Biochemist: A lone phenylalanine sits on a loop in an otherwise helical site. That is where our nanobody meets its target, an anti-sigma factor antagonist from Rhodospirillales.

The target sequence is: MDFKTTNTGDATEVGMTGRLEFTDHDRLRDIVELLETPGMRRFIIEMSGLEFIDSAGLGMLLILQEEAETRNIKMIVRCPPGDVRRSIDLARLGEILTLEA

The starting nanobody, numbered sequentially along the chain, is: EVQLVESGGGLVQAGDSLRLSCTASGRTGPALIGAWFRQAPGKEREFVSVIDLIIGGTDYADSVRGRFSISADSAKNTVYLQMNSLKPEDTAVYYCAVEKLVFDRGSRDLYIEYHWGQGTQVTVSS

Predicted structure:
């Protein structure tokens, strides 16, 4: 998994590409460090470029959600229809995450 | 620290049912996999059943397929094994295992922890 960061005002957007699996744990560390940015109020995970996610990857989204909540940052997950969105729906993560198309 | 507590074992007759429970203490990181293994006297530990705790997929050893059912209740941090139509060959110590995703905020490391229960005895008499 690779990612690109875009900062706009009080929001940070992380655009993900490739595959999100347990082997991406170092990339997760880098993404969590972004939550230390002063003044951030919104954290957007853009998943339109992601081709694959497994159960460990879904668990990583849950970790990001908890880390954002601890810092009073609103996390938003943008995920269009497709295989990745289907996996999120099977895990019923819309009950925990804020999902947008 | 995560601890797994198994319960529900006992002595039953062939054809009876038992339900095993495995409860994780603590509210740390997502659990990814729940599984049951068993070990009969003089034999190696063998796989019984597995559940993907995120997506919900299940699988079973051929020897128990159709008789055993694995499930989970995430609100209670509990994995279950429903054992129906028990046979003397099912006699074993049953072990719960959980694969858990752990994020250490201090080191910012992400790793997988593997936890095992202490085991619960199931004895099926003819």
């Amino acid at each position: 998994m690779d990612f690109k960061t875009t900062n706009t005002g009080d929001a940070t957007e992380v655009g993900m590409t490739g595959r999100l699996e347990f082997t991406d744990h170092d990339r997760l560390r880098d993404i969590v460090e972004l939550l230390e940015t002063p003044g951030m109020r919104r954290f957007i995970i853009e998943m339109s470029g992601l081709e694959f996610i497994d159960s460990a990857g879904l668990g990583m989204l849950l970790i990001l959600q908890e880390e954002a909540e601890t810092r009073n940052i609103k996390m938003i997950v943008r995920c269009p229809p497709g295989d990745v969105r289907r996996s999120i729906d099977l895990a019923r993560l819309g009950e925990i995450l804020t999902l947008e198309a | 620290e995560v601890q797994l507590v198994e319960s529900g074992g006992g002595l039953v007759q062939a054809g009876d049912s038992l339900r095993l429970s495995c409860t994780a203490s603590g509210r740390t990181g997502p659990a990814l996999i729940g599984a049951w293994f068993r070990q009969a006297p003089g034999k190696e530990r063998e796989f019984v059943s597995v559940i993907d705790l995120i997506i919900g997929g299940t699988d079973y050893a051929d020897s128990v397929r159709g008789r055993f059912s694995i499930s989970a209740d995430s609100a209670k941090n509990t994995v279950y094994l429903q054992m129906n139509s028990l046979k003397p060959e099912d006699t074993a110590v049953y072990y719960c295992a959980v694969e858990k995703l752990v994020f250490d905020r201090g080191s910012r490391d992400l790793y997988i922890e593997y936890h095992w229960g202490q085991g619960t005895q199931v004895t099926v008499s003819s």

Structural biologist: That phenylalanine is the target's F22. The structures and outcomes here come from prediction rather than measurement, so real binding may differ. Every replacement is in the nanobody, and each mutant is compared with the best design so far, the reference.

Biochemist: Would P30M, in CDR1, strengthen the nanobody's grip?

Structural biologist: No, predicted binding stays roughly where it was. Proline lies against target G59, L62 and I63. Methionine keeps G59 and L62 but misses I63, so its extra length brings no evident benefit. We keep proline.

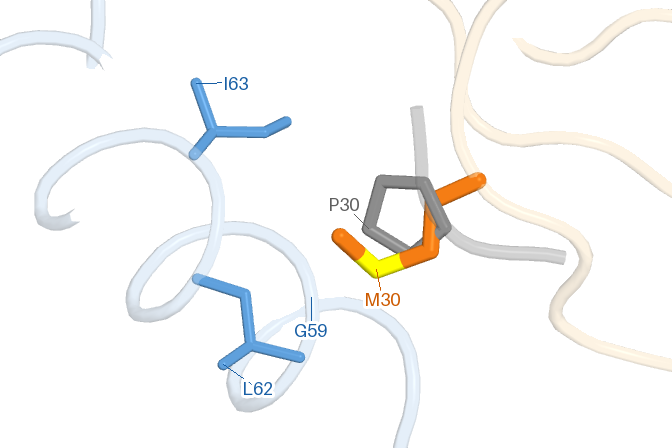
P30M near target G59, L62 and I63, with the old side chain gray, the new one orange and target residues blue. Only one of the repeated predictions is pictured each time, with dashes for its possible hydrogen bonds; a bond that most other predictions lack is treated as absent in the text.

Biochemist: Where does S107F with D109S, both in CDR3, land relative to the reference?

Structural biologist: Below it, in the prediction. S107 only grazes target R29, while D109 forms a salt bridge with it. Neither new side chain finds a lasting contact, and we can't tell which costs more.

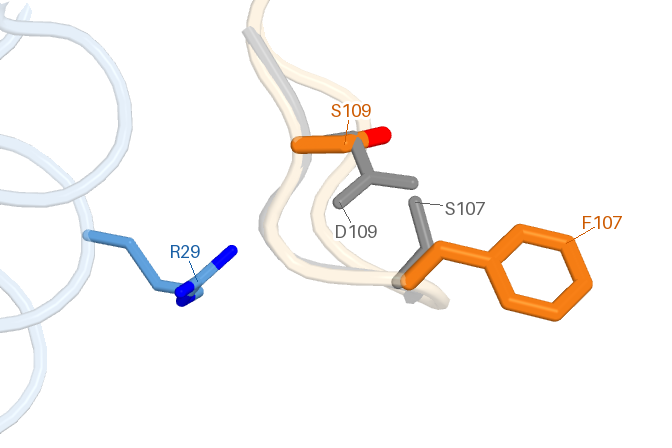
S107F and D109S near target R29.

Biochemist: What's I54L, in CDR2, likely to do to binding?

Structural biologist: Likely nothing. Both isomers rest on target S55 and L58, so this spot seems to accept either shape. Isoleucine stays.

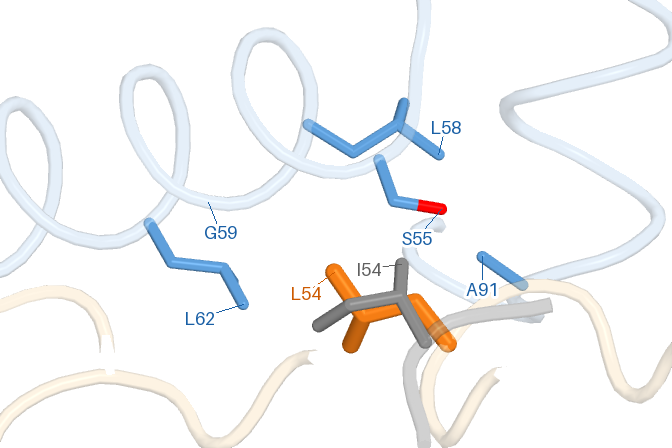
I54L with target S55, L58, G59, L62 and A91.

Biochemist: Would I112Y, in CDR3, tighten the hold?

Structural biologist: Yes, it is predicted to strengthen binding. Isoleucine touches only target F22. Tyrosine keeps that contact, reaches H25 and A56, and hydrogen-bonds to the F22 backbone. A broad ring with a polar tip apparently suits this loop. Nearby, the nanobody's L110 gains target R29 and I63, while its L101 leaves F22. This becomes the reference.

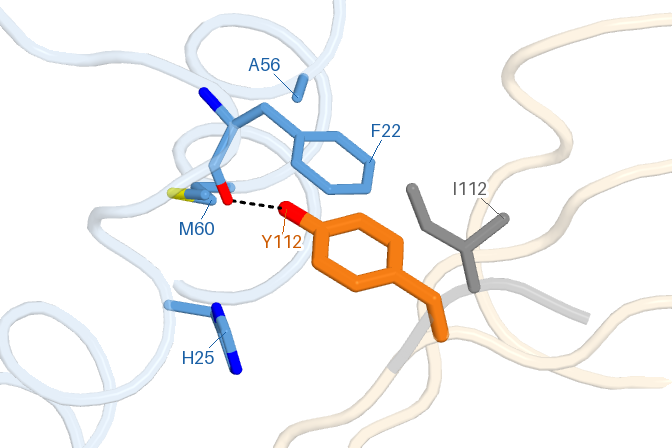
I112Y with target F22, H25, A56 and M60.

Biochemist: Where does D109G land?

Structural biologist: Far below the reference, by prediction. Here D109 only brushes target R29, so losing that contact hardly explains the drop. Glycine may make CDR3 too flexible: neighboring contacts rearrange, and the nanobody's R105 loses its salt bridge to target E66.

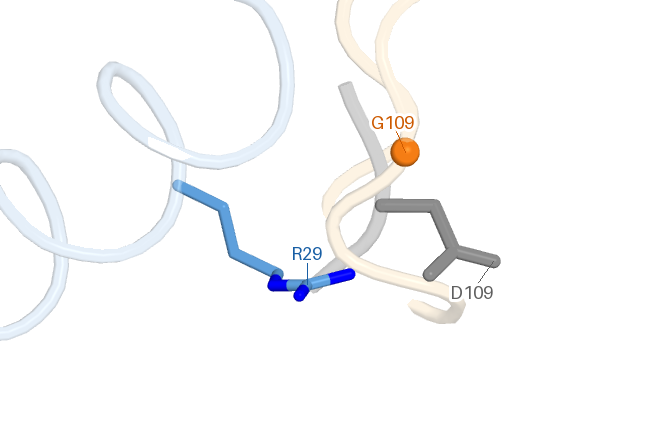
D109G near target R29.

Biochemist: What are I54V and L101V likely to do together?

Structural biologist: Likely diminish binding sharply. In the reference, I54 meets target S55 and L58, and L101, in CDR3, covers G59, M60 and I63. Shorter valines might leave both patches underfilled, but the mutant can't be placed reliably, so that is conjecture.

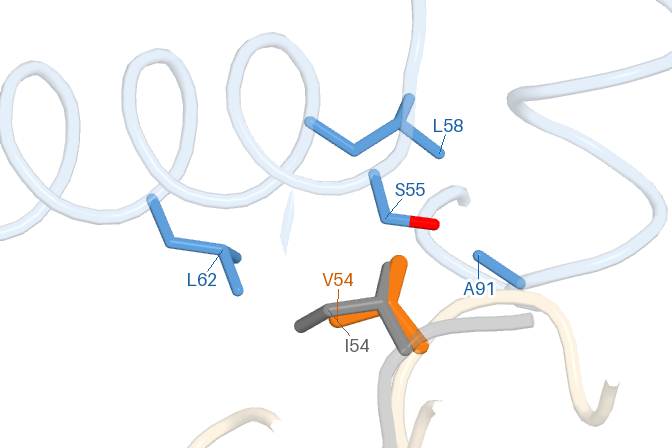
I54V, laid onto the earlier design's pose, with target S55, L58, L62 and A91.

Biochemist: Would R105L with D109W, both in CDR3, improve the grip?

Structural biologist: No, the predicted grip is much weaker. R105 normally pairs with target E66 and E67, which leucine cannot do, and tryptophan adds bulk where aspartate skims R29. No dependable binding arrangement emerges, and either replacement could be responsible.

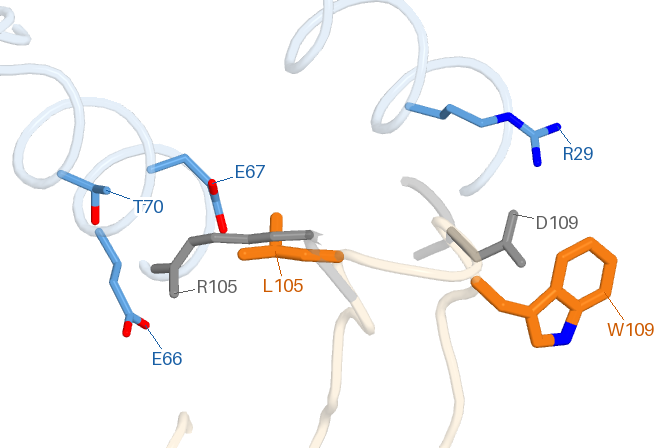
R105L and D109W with target R29, E66, E67 and T70.

Biochemist: Where does L32P, in CDR1, land?

Structural biologist: Far below the reference in the model. Leucine sits on target A56, whereas proline touches S55 and the whole nanobody shifts. Its D52 loses a hydrogen bond to target S55, and its P30 leaves G59 and I63. New contacts with target E69 and T70 don't appear to compensate. Proline's constrained backbone may distort CDR1.

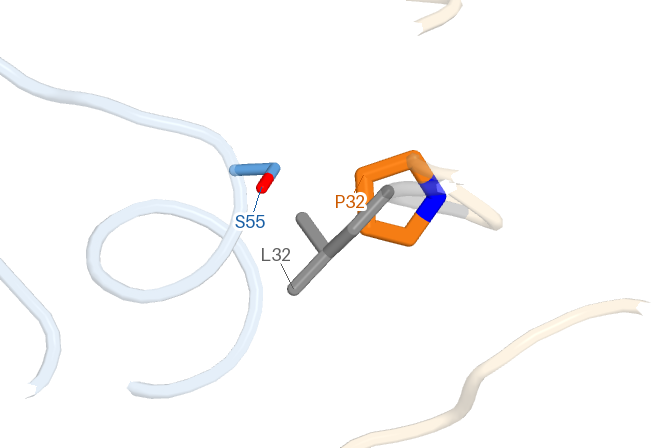
L32P near target S55, with the old binder laid onto the new pose.

Biochemist: What's likely to come of I55V, in CDR2, with R105A?

Structural biologist: Likely much poorer binding. Valine shortens a side chain resting on target L58 and L90, and alanine removes the charge facing E66 and E67. The model offers no trustworthy placement. Both mutants lacking R105 fare badly, which suggests it matters, though each carries another replacement.

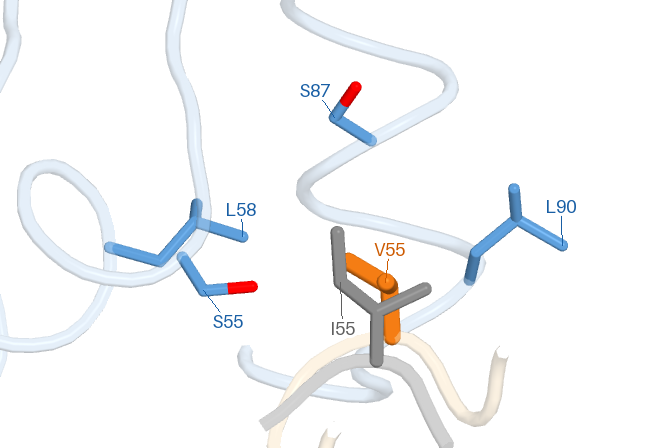
I55V with target S55, L58, S87 and L90.

Biochemist: Would R108M with L110V, both in CDR3, strengthen binding?

Structural biologist: No, they are expected to weaken it. Methionine trades the salt bridge to target E33 for contact with R29 and V32. Leucine spans target H25, L28, R29 and I63, but valine reaches only H25. The nanobody's Y112 also loses its hydrogen bond to F22. Lost charge and lost reach could both contribute.

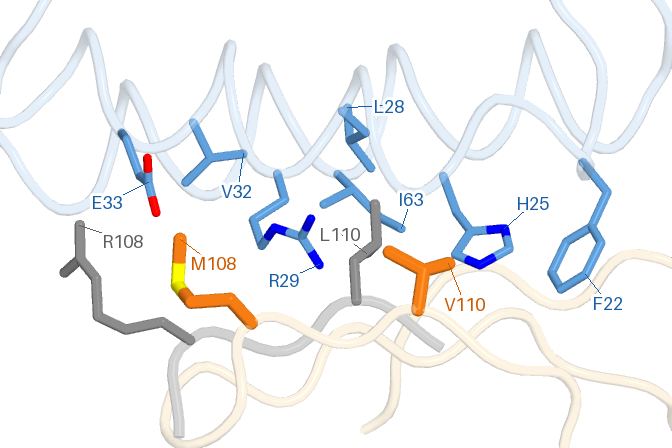
R108M and L110V with target F22, H25, L28, R29, V32, E33 and I63.

Biochemist: Where does E99G with L110I, again in CDR3, land?

Structural biologist: Far below the reference, as computed. E99 has only slight contact with target F22, and glycine has none that lasts. Isoleucine keeps target H25 and L28 but misses R29 and I63, and the Y112 hydrogen bond goes again. Branching next to the backbone, as in valine, may fit poorly at 110, though the glycine could also loosen the loop.

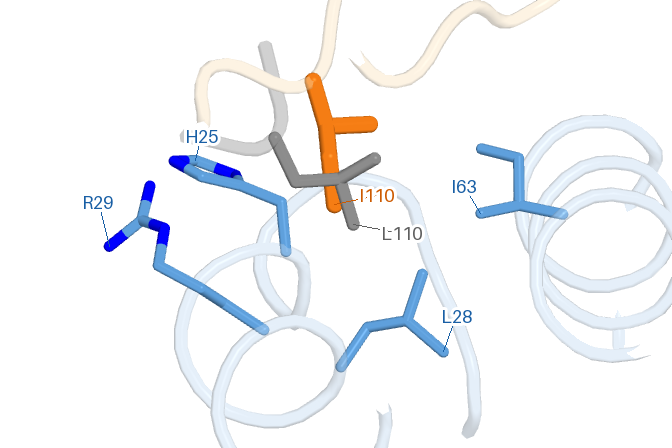
L110I with target H25, L28, R29 and I63.

Biochemist: What's R108I alone likely to do?

Structural biologist: Likely diminish binding severely. Arginine forms a salt bridge with target E33, and with isoleucine the complex is too uncertain to read contacts from. Since this replacement comes alone, it implicates 108 directly, probably through the loss of a long, positive side chain.

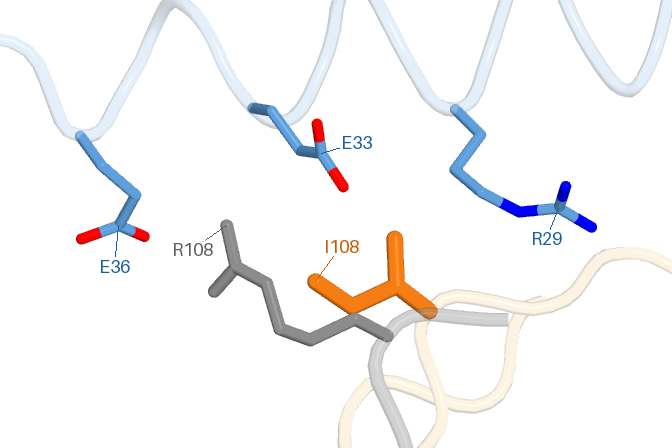
R108I with target R29, E33 and E36.

Biochemist: Would I55L strengthen the hold?

Structural biologist: Yes, predicted binding improves. Leucine retains isoleucine's contacts with target L58 and L90 and adds S55 and S87. Moving the branch outward seems to fit this largely hydrophobic patch better. We carry it forward.

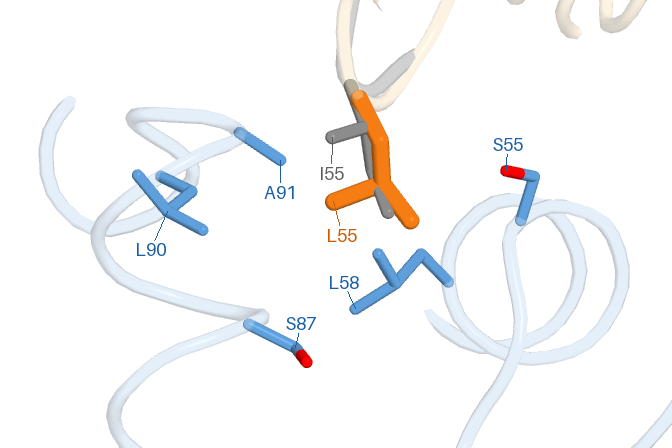
I55L with target S55, L58, S87, L90 and A91.

Biochemist: Where does I33V, in CDR1, with F103Y, in CDR3, land?

Structural biologist: Above the reference in the prediction, so both are kept. Neither residue at 33 holds a contact with the target, and tyrosine lies against target V32, I63 and E67 just as phenylalanine does. A hydroxyl may suit that partly polar edge, but the contacts neither explain the gain nor tell us which replacement supplies it.

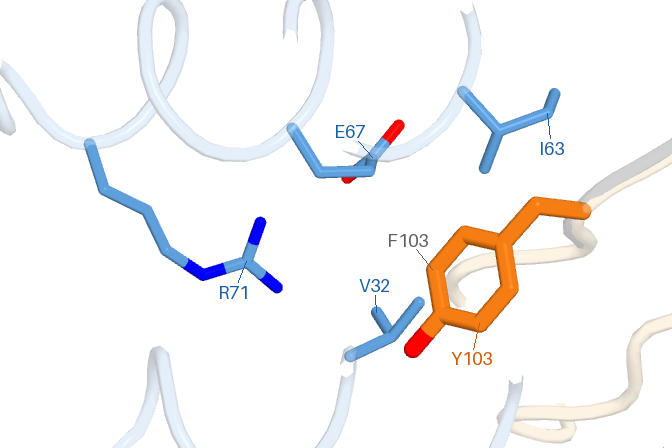
F103Y with target V32, I63, E67 and R71.

Biochemist: What's P30V with K100D likely to do?

Structural biologist: Likely enhance binding, and this mutant becomes the reference. Valine keeps proline's contacts with target L62 and I63 while dropping G59. Position 100, in CDR3, reverses charge without engaging the target either way. Loop shape or overall charge might be involved, but the contacts leave the cause open.

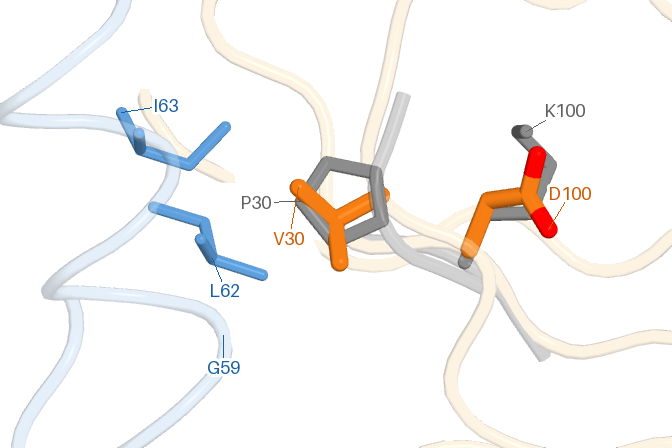
P30V and K100D with target G59, L62 and I63.

Biochemist: Would L101F with Y103S improve the grip?

Structural biologist: No, the modelled grip weakens greatly. Phenylalanine at 101 leaves target G59 and reaches H25 and L28, while the nanobody's L110 loses H25 and I63, which suggests crowding. Serine at 103 hydrogen-bonds to target E67 but gives up the ring's contact with V32. The salt bridge from R108 to target E33 also disappears. Either replacement could be behind this.

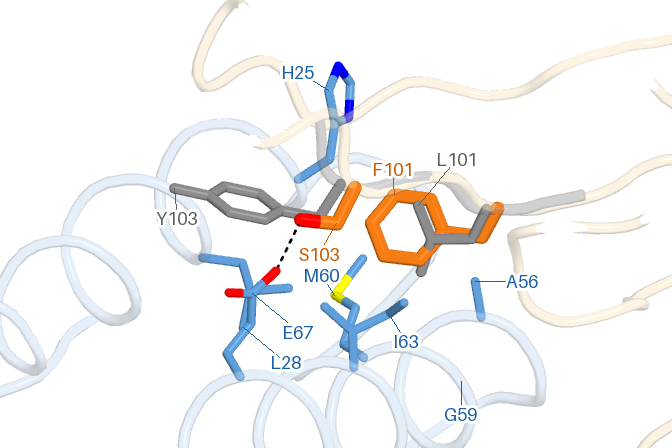
L101F and Y103S with target H25, L28, A56, G59, M60, I63 and E67.

Biochemist: Where does D109Q land?

Structural biologist: On par, by prediction, so aspartate stays. In this reference it forms a salt bridge with target R29, which glutamine only grazes. The charge therefore looks dispensable, and the earlier loss with glycine more plausibly reflects the loop's conformation.

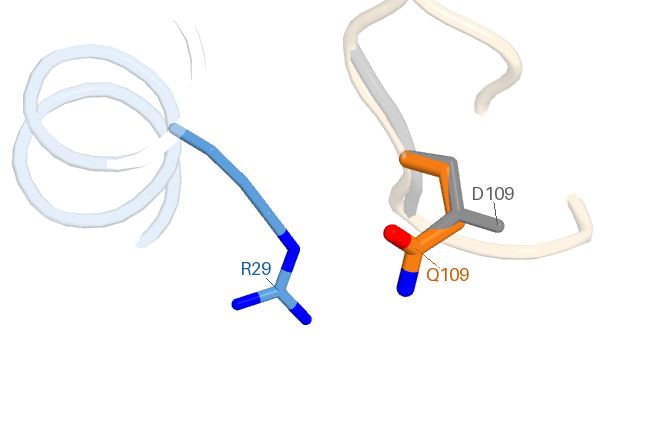
D109Q near target R29.

Biochemist: What's L55F with Y112S likely to do?

Structural biologist: Likely diminish binding considerably. Phenylalanine keeps leucine's contacts, now target S55, L58, L90 and A91, and adds D54 and S87. Serine, however, loses the hydrogen bond to the F22 backbone, leaves H25 and A56, and scarcely reaches F22. The extra contacts at 55 don't rescue the mutant, and may not be favorable themselves.

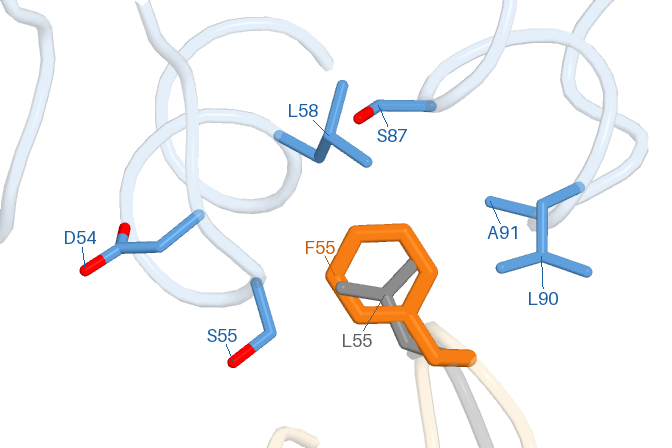
L55F with target D54, S55, L58, S87, L90 and A91.

Biochemist: Would Y112G strengthen binding?

Structural biologist: No, it is predicted to weaken it. Glycine gives up tyrosine's hydrogen bond and its contacts with target H25 and A56, leaving only a graze of F22. As in the serine mutant, the nanobody's R105 loses target E66 and its L110 loses R29. Tyrosine thus seems to support the rest of CDR3 as well as making its own contacts.

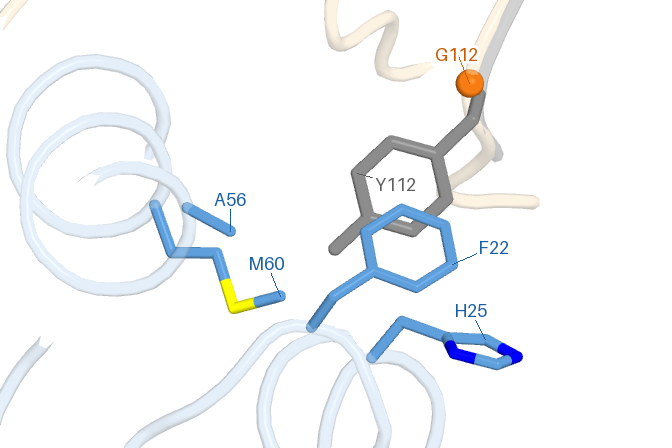
Y112G with target F22, H25, A56 and M60.

Biochemist: Which design comes out best overall?

Structural biologist: The one carrying P30V, I33V, I55L, K100D, F103Y and I112Y. Its predicted binding is far better than the starting nanobody's, and its interface is modelled with confidence.

Its sequence is: EVQLVESGGGLVQAGDSLRLSCTASGRTGVALVGAWFRQAPGKEREFVSVIDLILGGTDYADSVRGRFSISADSAKNTVYLQMNSLKPEDTAVYYCAVEDLVYDRGSRDLYYEYHWGQGTQVTVSS

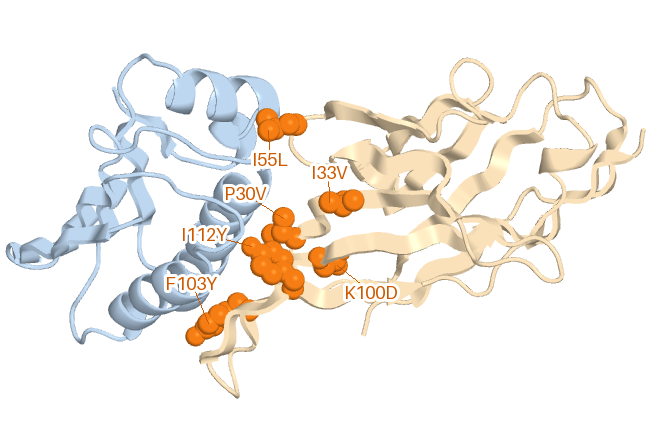
The final complex, with the target pale blue, the nanobody pale orange and side chains that differ from the start shown as orange spheres.

Biochemist: So what does this target want from a binder?

Structural biologist: The predictions favor a well-fitted hydrophobic center with polar anchors around it. The clearest gains are tyrosine at 112, lying against target F22 and bonding to its backbone, and leucine at 55, against target L58 and L90. The best design also keeps leucines at 101 and 110, covering the surface from target H25 and L28 across to I63, and an aromatic ring at 103 over target V32, I63 and E67. L32 rests on target A56, D52 hydrogen-bonds to target S55, and position 54 accepts isoleucine or leucine.

At the edge, the predictions favor arginine at 108 facing target E33 and, less conclusively, at 105 facing E66 and E67. Position 109 takes aspartate or glutamine. V30, V33, D100 and Y103 arrive in pairs, so their individual worth is unknown.

They argue against proline at 32, glycine at 109, isoleucine at 108 and a tiny side chain at 112. On evidence from paired replacements only, they also discourage shrinking 103, swapping the leucines at 101 and 110 for other hydrophobic shapes, and removing the charge at 105.